The target was LP1G.18, a protein from Lysinibacillus. Its binding site was a mostly helical surface, with nonpolar side chains lying among lysines, glutamates and an arginine.

Target sequence: MILVINEKESAVLALHLAIMRKSYKKLIKRDYKARRDVLMQSYDYLLEMVKEAVESENEVNEVHLDELDREVLCAVLSSYVDKLGEIDLNEEMIEQLQTMKELELRCKELMQCEHETA

Starting minibinder, 66 residues: MSDQDLIVMFVERLMNILAKEKGISKEEAFNSLEQMVLFPTKNLYGDTDKEVQQIKEKLEKMFARH

Predicted structure:
């Protein structure tokens, strides 16, 4: 599966992954002990891929995701969207939330297509 | 590279993108992004006051070079 992200989407996603990395690591240590290492490896793969996309300065980047990568990405995006919905947002935060919502929808559509073909 | 260093790098990149896209100053873009970083780290992700201050200082040092 390939996630296609532009320059802005890459930077927004990369920033969020960096911000929540510590919290995500704590969550999987507590709640997902059996899968902890593979989940963390998938998270860090996503972060490395979007970091490379940001550093490339390409207008469009392709990120290759396996099934676990998509599961992790969708969970991260859903968590971000839900948490920001709990607070008062300034105009810039609203724009970043919109970007992440659009990424969340694309991630969910990719997972839906796989389920429908079964 | 630390999580804080990654945050600073990505804010710097976004500051430049947003300034170009919106036609606003880098200062306006930075001020908005700084709030977007610091507010969630303090209020949603449970970073300590010390960690939040460290991120703030690194961001402002990065911006001072612009």
């Amino acid at each position: 599966m390939i996630l296609v992200i532009n320059e802005k989407e890459s930077a927004v996603l990369a920033l969020h992954l960096a911000i929540m990395r510590k919290s995500y690591k704590k969550l999987i240590k507590r709640d997902y002990k059996a899968r902890r290492d593979v989940l963390m490896q998938s998270y860090d793969y996503l972060l490395e891929m979007v970091k490379e996309a940001v550093e490339s300065e390409n207008e469009v980047n392709e990120v290759h995701l396996d099934e676990l990568d998509r599961e992790v990405l969708c969970a991260v995006l859903s968590s971000y969207v839900d948490k920001l919905g709990e607070i008062d947002l300034n105009e810039e935060m609203i724009e970043q939330l919109q970007t992440m919502k659009e990424l969340e929808l694309r991630c969910k559509e990719l997972m839906q297509c796989e389920h429908e073909t079964a | 590279m630390s999580d804080q260093d990654l945050i600073v790098m990505f804010v710097e990149r976004l500051m430049n993108i947003l300034a170009k896209e919106k036609g606003i100053s880098k200062e306006e873009a930075f001020n908005s992004l700084e709030q977007m970083v610091l507010f969630p780290t303090k209020n949603l992700y449970g970073d300590t006051d010390k960690e939040v201050q460290q991120i703030k200082e690194k961001l402002e040092k990065m911006f001072a070079r612009h």

All structures and outcomes described here came from computer predictions, and none was measured in an experiment.

In the starting design, the binder's first helix laid I7, F10, V11 and L14 against a nonpolar stretch of the target running from A11 to I19. Its second helix and the following loop reached target residues including M20, K83, I87 and M93. Each mutant was made from, and compared with, the best design so far, called the incumbent.

The first mutant changed I to R at position 17, in the first helix, where isoleucine had rested against target E7 and K8. Predicted affinity was far lower. The arginine formed a salt bridge with target E7 and a hydrogen bond to the backbone of target V54, but it left K8, as did the salt bridge from binder E21. The new polar contacts probably could not repay the lost packing and the cost of confining a long, charged side chain.

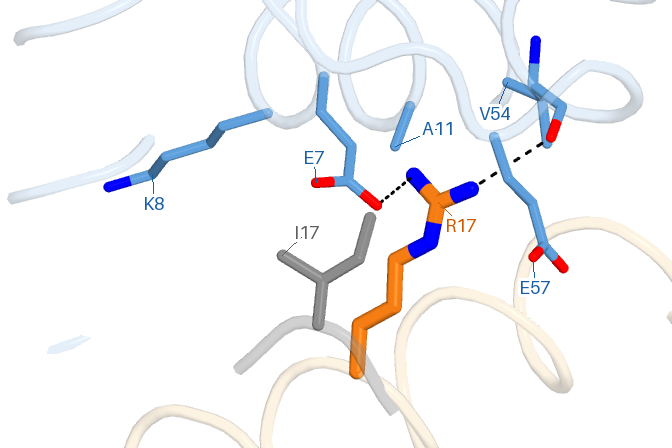
I to R at position 17 near target E7, K8 and V54, with the old side chain gray, the new one orange and target residues blue. Only one of the repeated predictions is pictured each time, with dashes for its possible hydrogen bonds; only those that persist from model to model count as bonds in the text.

Two changes came together next: Q to Y at position 35 and D to Y at position 47. Binder Q35, in the second helix, had hydrogen-bonded to target N90, while D47, in the loop, had no lasting partner. The pair was computed to be favorable, and this mutant became the incumbent. Y35 lay against target M93, and Y47 met target I19 and hydrogen-bonded to its backbone. Both rings plausibly helped by covering nonpolar surface, though their shares could not be separated.

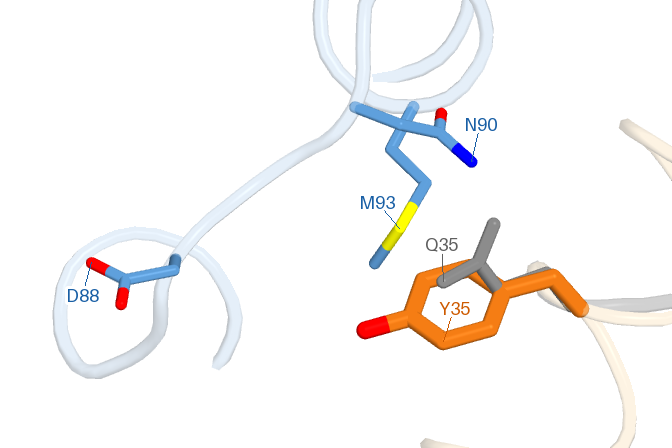
Q to Y at position 35, with target D88, N90 and M93.

In the first helix, L to Y at position 18 replaced a leucine that now touched target E92. Predicted affinity was essentially unchanged, so the leucine stayed. The tyrosine leaned on target K8 instead, perhaps trading one modest contact for another.

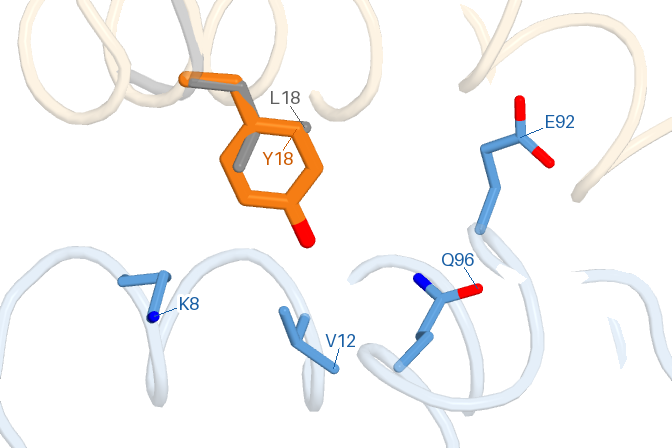
L to Y at position 18, with target K8, V12, E92 and Q96.

Another mutant combined L to F at position 14 with E to Q at position 21. The leucine had nestled against target A11, V12 and L15, and the glutamate had made a salt bridge with target K8. Together they were computed to be unfavorable. F14 kept the leucine's partners and reached target Q96, whereas Q21 only grazed target E7 and K8. Either a crowded ring or the missing charge could have been responsible.

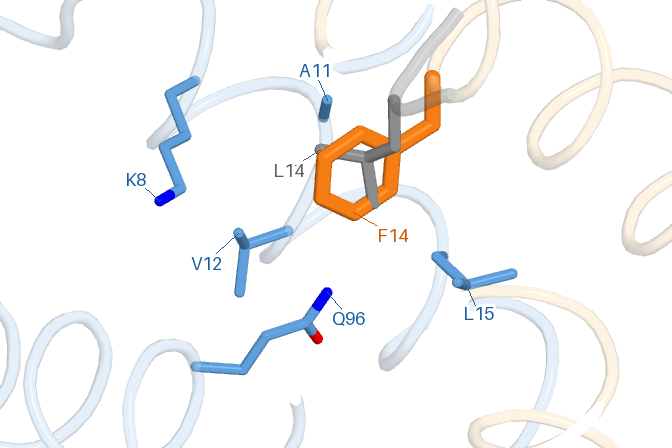
L to F at position 14, with target A11, V12, L15 and Q96.

On its own, E to D at position 21 shortened the side chain that paired with target K8. The change was computed to be neutral. The aspartate held no steady contact, while binder K20 gained a salt bridge with target E7. The original bridge may have been worth little, or the new one may have compensated.

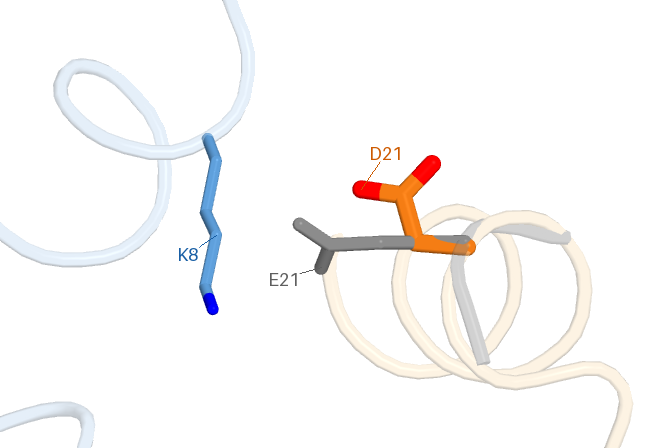
E to D at position 21, with target K8.

In the binder's loop, Y to W at position 45 enlarged a ring that sat against target I19, M20, S23 and K83. Predicted affinity was higher, and the tryptophan was carried forward. It retained target I19, M20 and K83 and exchanged S23 for Y80, while neighboring binder L44 picked up target L84. The broader indole ring likely filled this largely nonpolar patch more completely.

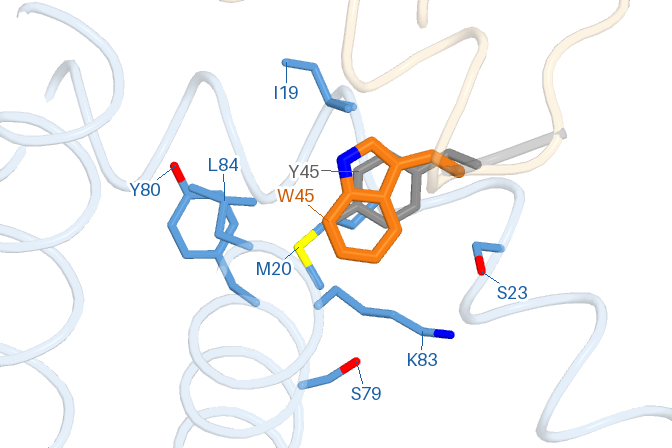
Y to W at position 45, with target I19, M20, S23, Y80 and K83.

E to K at position 21 then reversed the charge of the glutamate paired with target K8. Predicted affinity stayed about level with the incumbent's. The lysine only brushed K8, and binder W45 gained a backbone hydrogen bond to target S23. With two different replacements tolerated, the salt bridge looked dispensable, which cast suspicion on F14 in the earlier pair without proving it responsible.

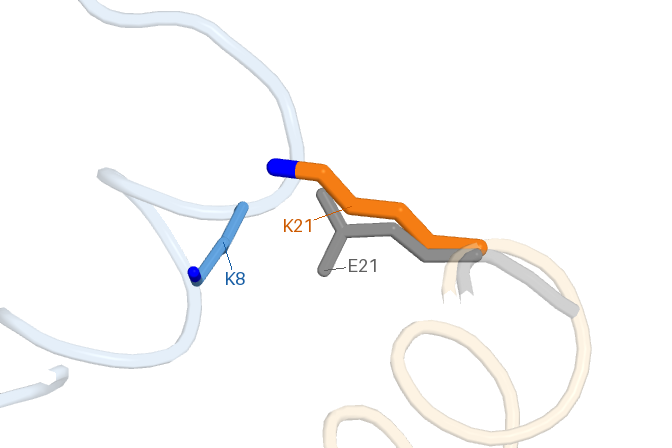
E to K at position 21, with target K8.

R to Q at position 13 removed a first-helix arginine that formed a salt bridge with target E7 and lay along V54 and E57. This was computed to make little difference. The glutamine kept only the contact with target V54. Surface ion pairs compete with water, which may explain why this one was so easily spared.

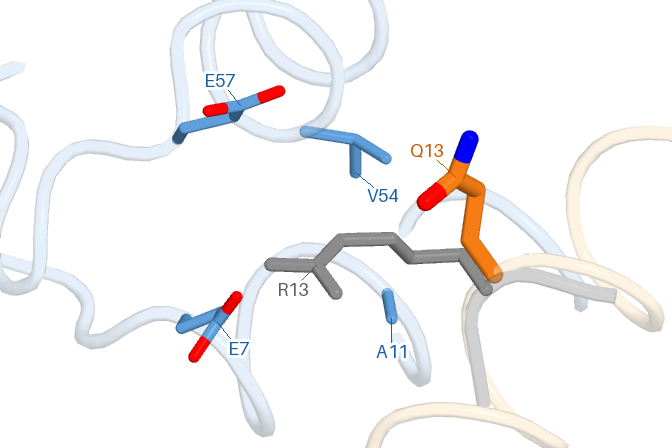
R to Q at position 13, with target E7, V54 and E57.

In the third helix, E to S at position 51 took away the salt-bridge partner of target K22. Predicted affinity hardly moved, and the incumbent remained. The serine made no persistent contact with the target, suggesting that this charge pair also contributed little.

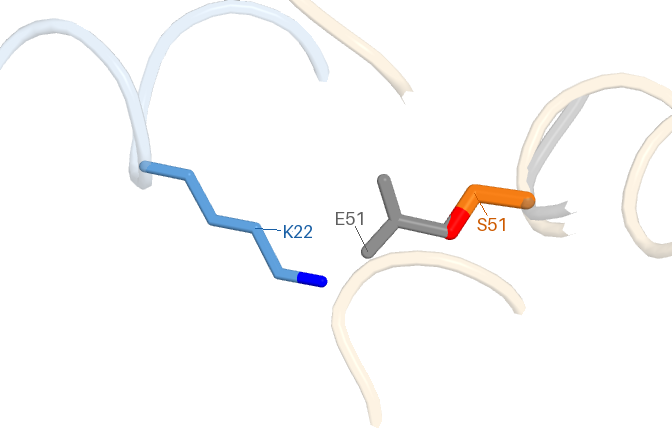
E to S at position 51, with target K22.

Y to F at position 47 removed the hydroxyl from the loop tyrosine that touched target I19 and hydrogen-bonded to its backbone. The computed effect was neutral, and tyrosine was retained. Phenylalanine lost the hydrogen bond but rested on target I19 and K22, while a few second-helix contacts dropped away. The hydroxyl therefore seemed inessential.

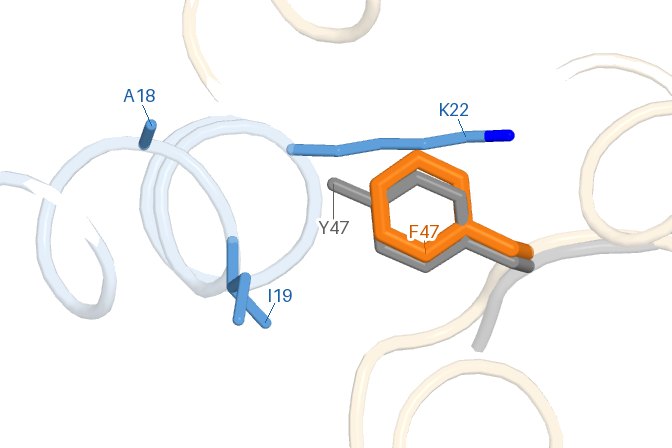
Y to F at position 47, with target A18, I19 and K22.

W to P at position 45 replaced the ring lying among target I19, M20, Y80 and K83. This mutant had lower predicted affinity. Proline offered only a backbone hydrogen bond to target S23, although binder P40 and L44 gained contacts with target I19 and M20, respectively. Loss of the large buried surface was the likely cause, and proline's rigidity may also have constrained the loop.

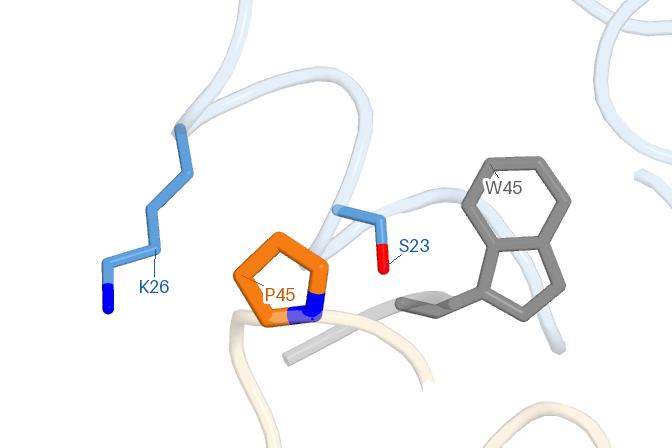
W to P at position 45, with the old binder laid onto the new pose, near target S23 and K26.

At the binder's amino terminus, M to Q at position 1 altered a residue that only skimmed target K51. No appreciable shift in predicted affinity followed. The glutamine touched K51 just as lightly, as might be expected of a chain end at the edge of the site.

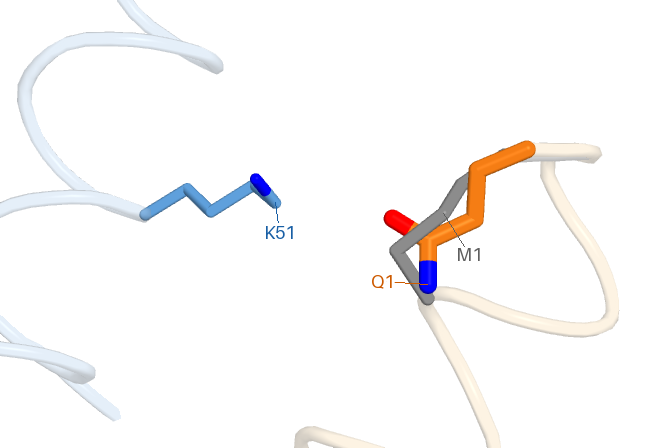
M to Q at position 1, with target K51.

M to W at position 1 put a much larger side chain in place of the same methionine, with its faint contact to target K51. The change was computed to be unfavorable. Tryptophan did settle against K51, so the contacts did not explain the result.

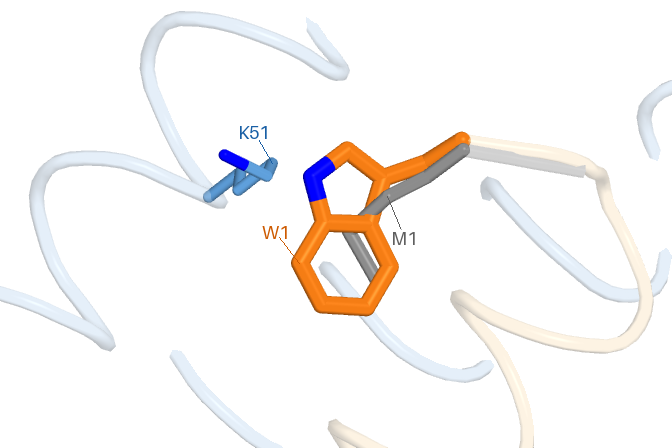
M to W at position 1, with target K51.

The next mutant paired L to V at position 6 with L to Y at position 14. These first-helix leucines had rested on target K51 and on target A11 and V12, respectively. Predicted affinity was much lower than the incumbent's. V6 lost K51 and scarcely reached target A18, while Y14 kept both partners and added a hydrogen bond to target Q96. Lost packing at position 6, valine's weaker taste for helices or excess bulk at position 14 could each have contributed.

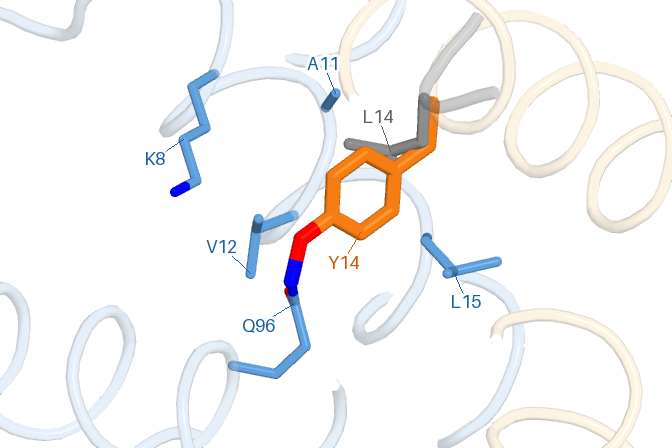
L to Y at position 14, with target A11, V12, L15 and Q96.

I to L at position 7 came with F to Y at position 10. The isoleucine had covered target L15, A18 and I19, and the phenylalanine had sat among target A14, L15, A18, K51 and V54. The combination was computed to be unfavorable. Y10 kept the same neighbors, but L7 lost target A18, and binder D3 and M9 parted from target R21 and K51. A hydroxyl in nonpolar surroundings, or altered branching at position 7, may have unsettled the helix's fit.

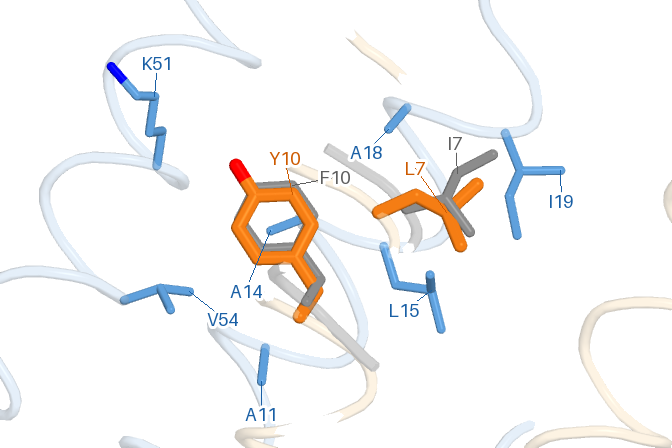
F to Y at position 10 and I to L at position 7, with target A14, L15, A18, I19, K51 and V54.

In the second helix, P to Y at position 40 replaced a proline that made only glancing contact with target M93. Predicted affinity was higher, making this mutant the incumbent. The tyrosine fitted against target H16, Y80, L84 and M93, and binder M36 and F39 gained contacts with target H16 and M93, respectively. The ring probably occupied space that proline had left empty, and removing a proline may also have suited the helix.

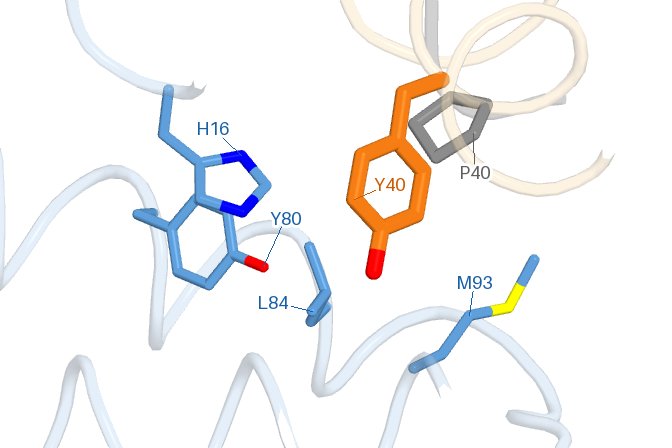
P to Y at position 40, with target H16, Y80, L84 and M93.

On the same helix, S to K at position 32 was joined by M to Y at position 36. The serine had touched target E92, and the methionine target H16, M93 and Q96. Predicted affinity came out lower. Both new residues kept those partners, and Y36 added hydrogen bonds to target H16 and Y80, but binder Y40 lost H16 and binder L44 lost target K83. The two tyrosines may have competed for room, though an effect of the lysine could not be excluded.

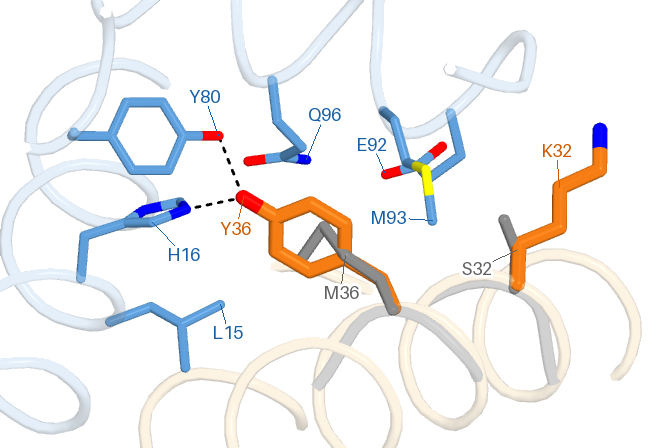
M to Y at position 36 and S to K at position 32, with target H16, Y80, E92, M93 and Q96.

E to R at position 51 turned the salt-bridge partner of target K22 positive. The change was computed to be about neutral and was not kept. The arginine lay against K22 despite their like charges, again suggesting that charge mattered little here.

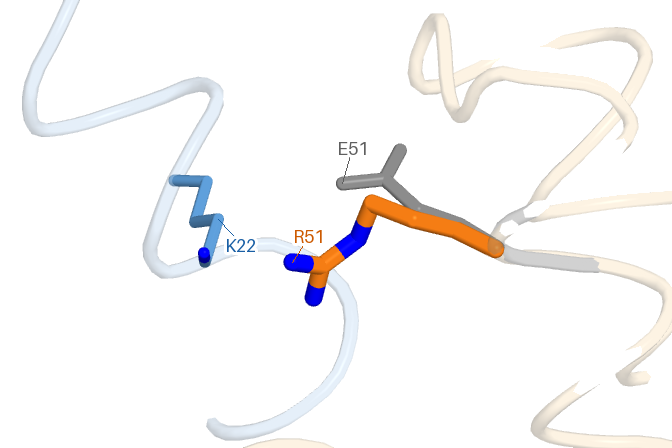
E to R at position 51, with target K22.

The best design overall carried Q to Y at position 35, P to Y at position 40, Y to W at position 45 and D to Y at position 47. Its predicted affinity was far higher than that of the starting design, and its interface was modelled with confidence.

Final sequence: MSDQDLIVMFVERLMNILAKEKGISKEEAFNSLEYMVLFYTKNLWGYTDKEVQQIKEKLEKMFARH

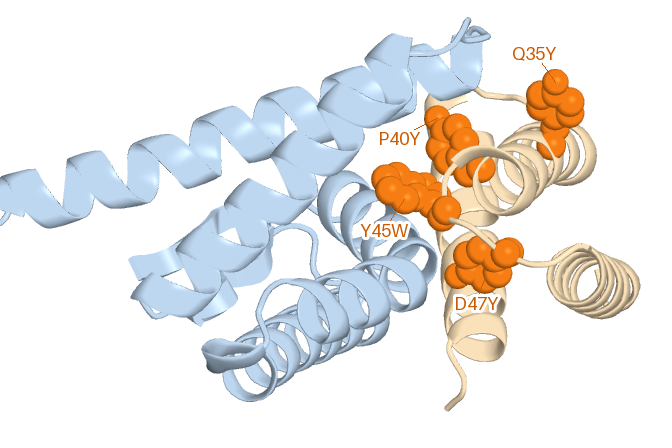
The whole final complex, with the target pale blue, the binder pale orange and side chains that differ from the start as orange spheres.

Against this target, the predictions favored aromatic side chains on the binder's second helix and adjoining loop. The clearest cases were tyrosine at position 40, against target H16, Y80, L84 and M93, and tryptophan at position 45, against target I19, M20, Y80 and K83. Tyrosines at positions 35 and 47 were favored as a pair, with phenylalanine serving about as well at 47.

Along the first helix, the predictions favored keeping binder L6, I7, F10, L14 and I17, nonpolar residues that already seemed to fit, although only position 17 was changed alone. The salt bridges from binder positions 13, 21 and 51 could each be given up at little computed cost. The predictions argued against arginine at 17, proline at 45 and tryptophan at 1, and against the paired changes that brought a ring to 14, a hydroxyl to 10 or a tyrosine to 36. Overall, they rewarded covering the target's unused nonpolar surface more reliably than adding hydrogen bonds or charge pairs.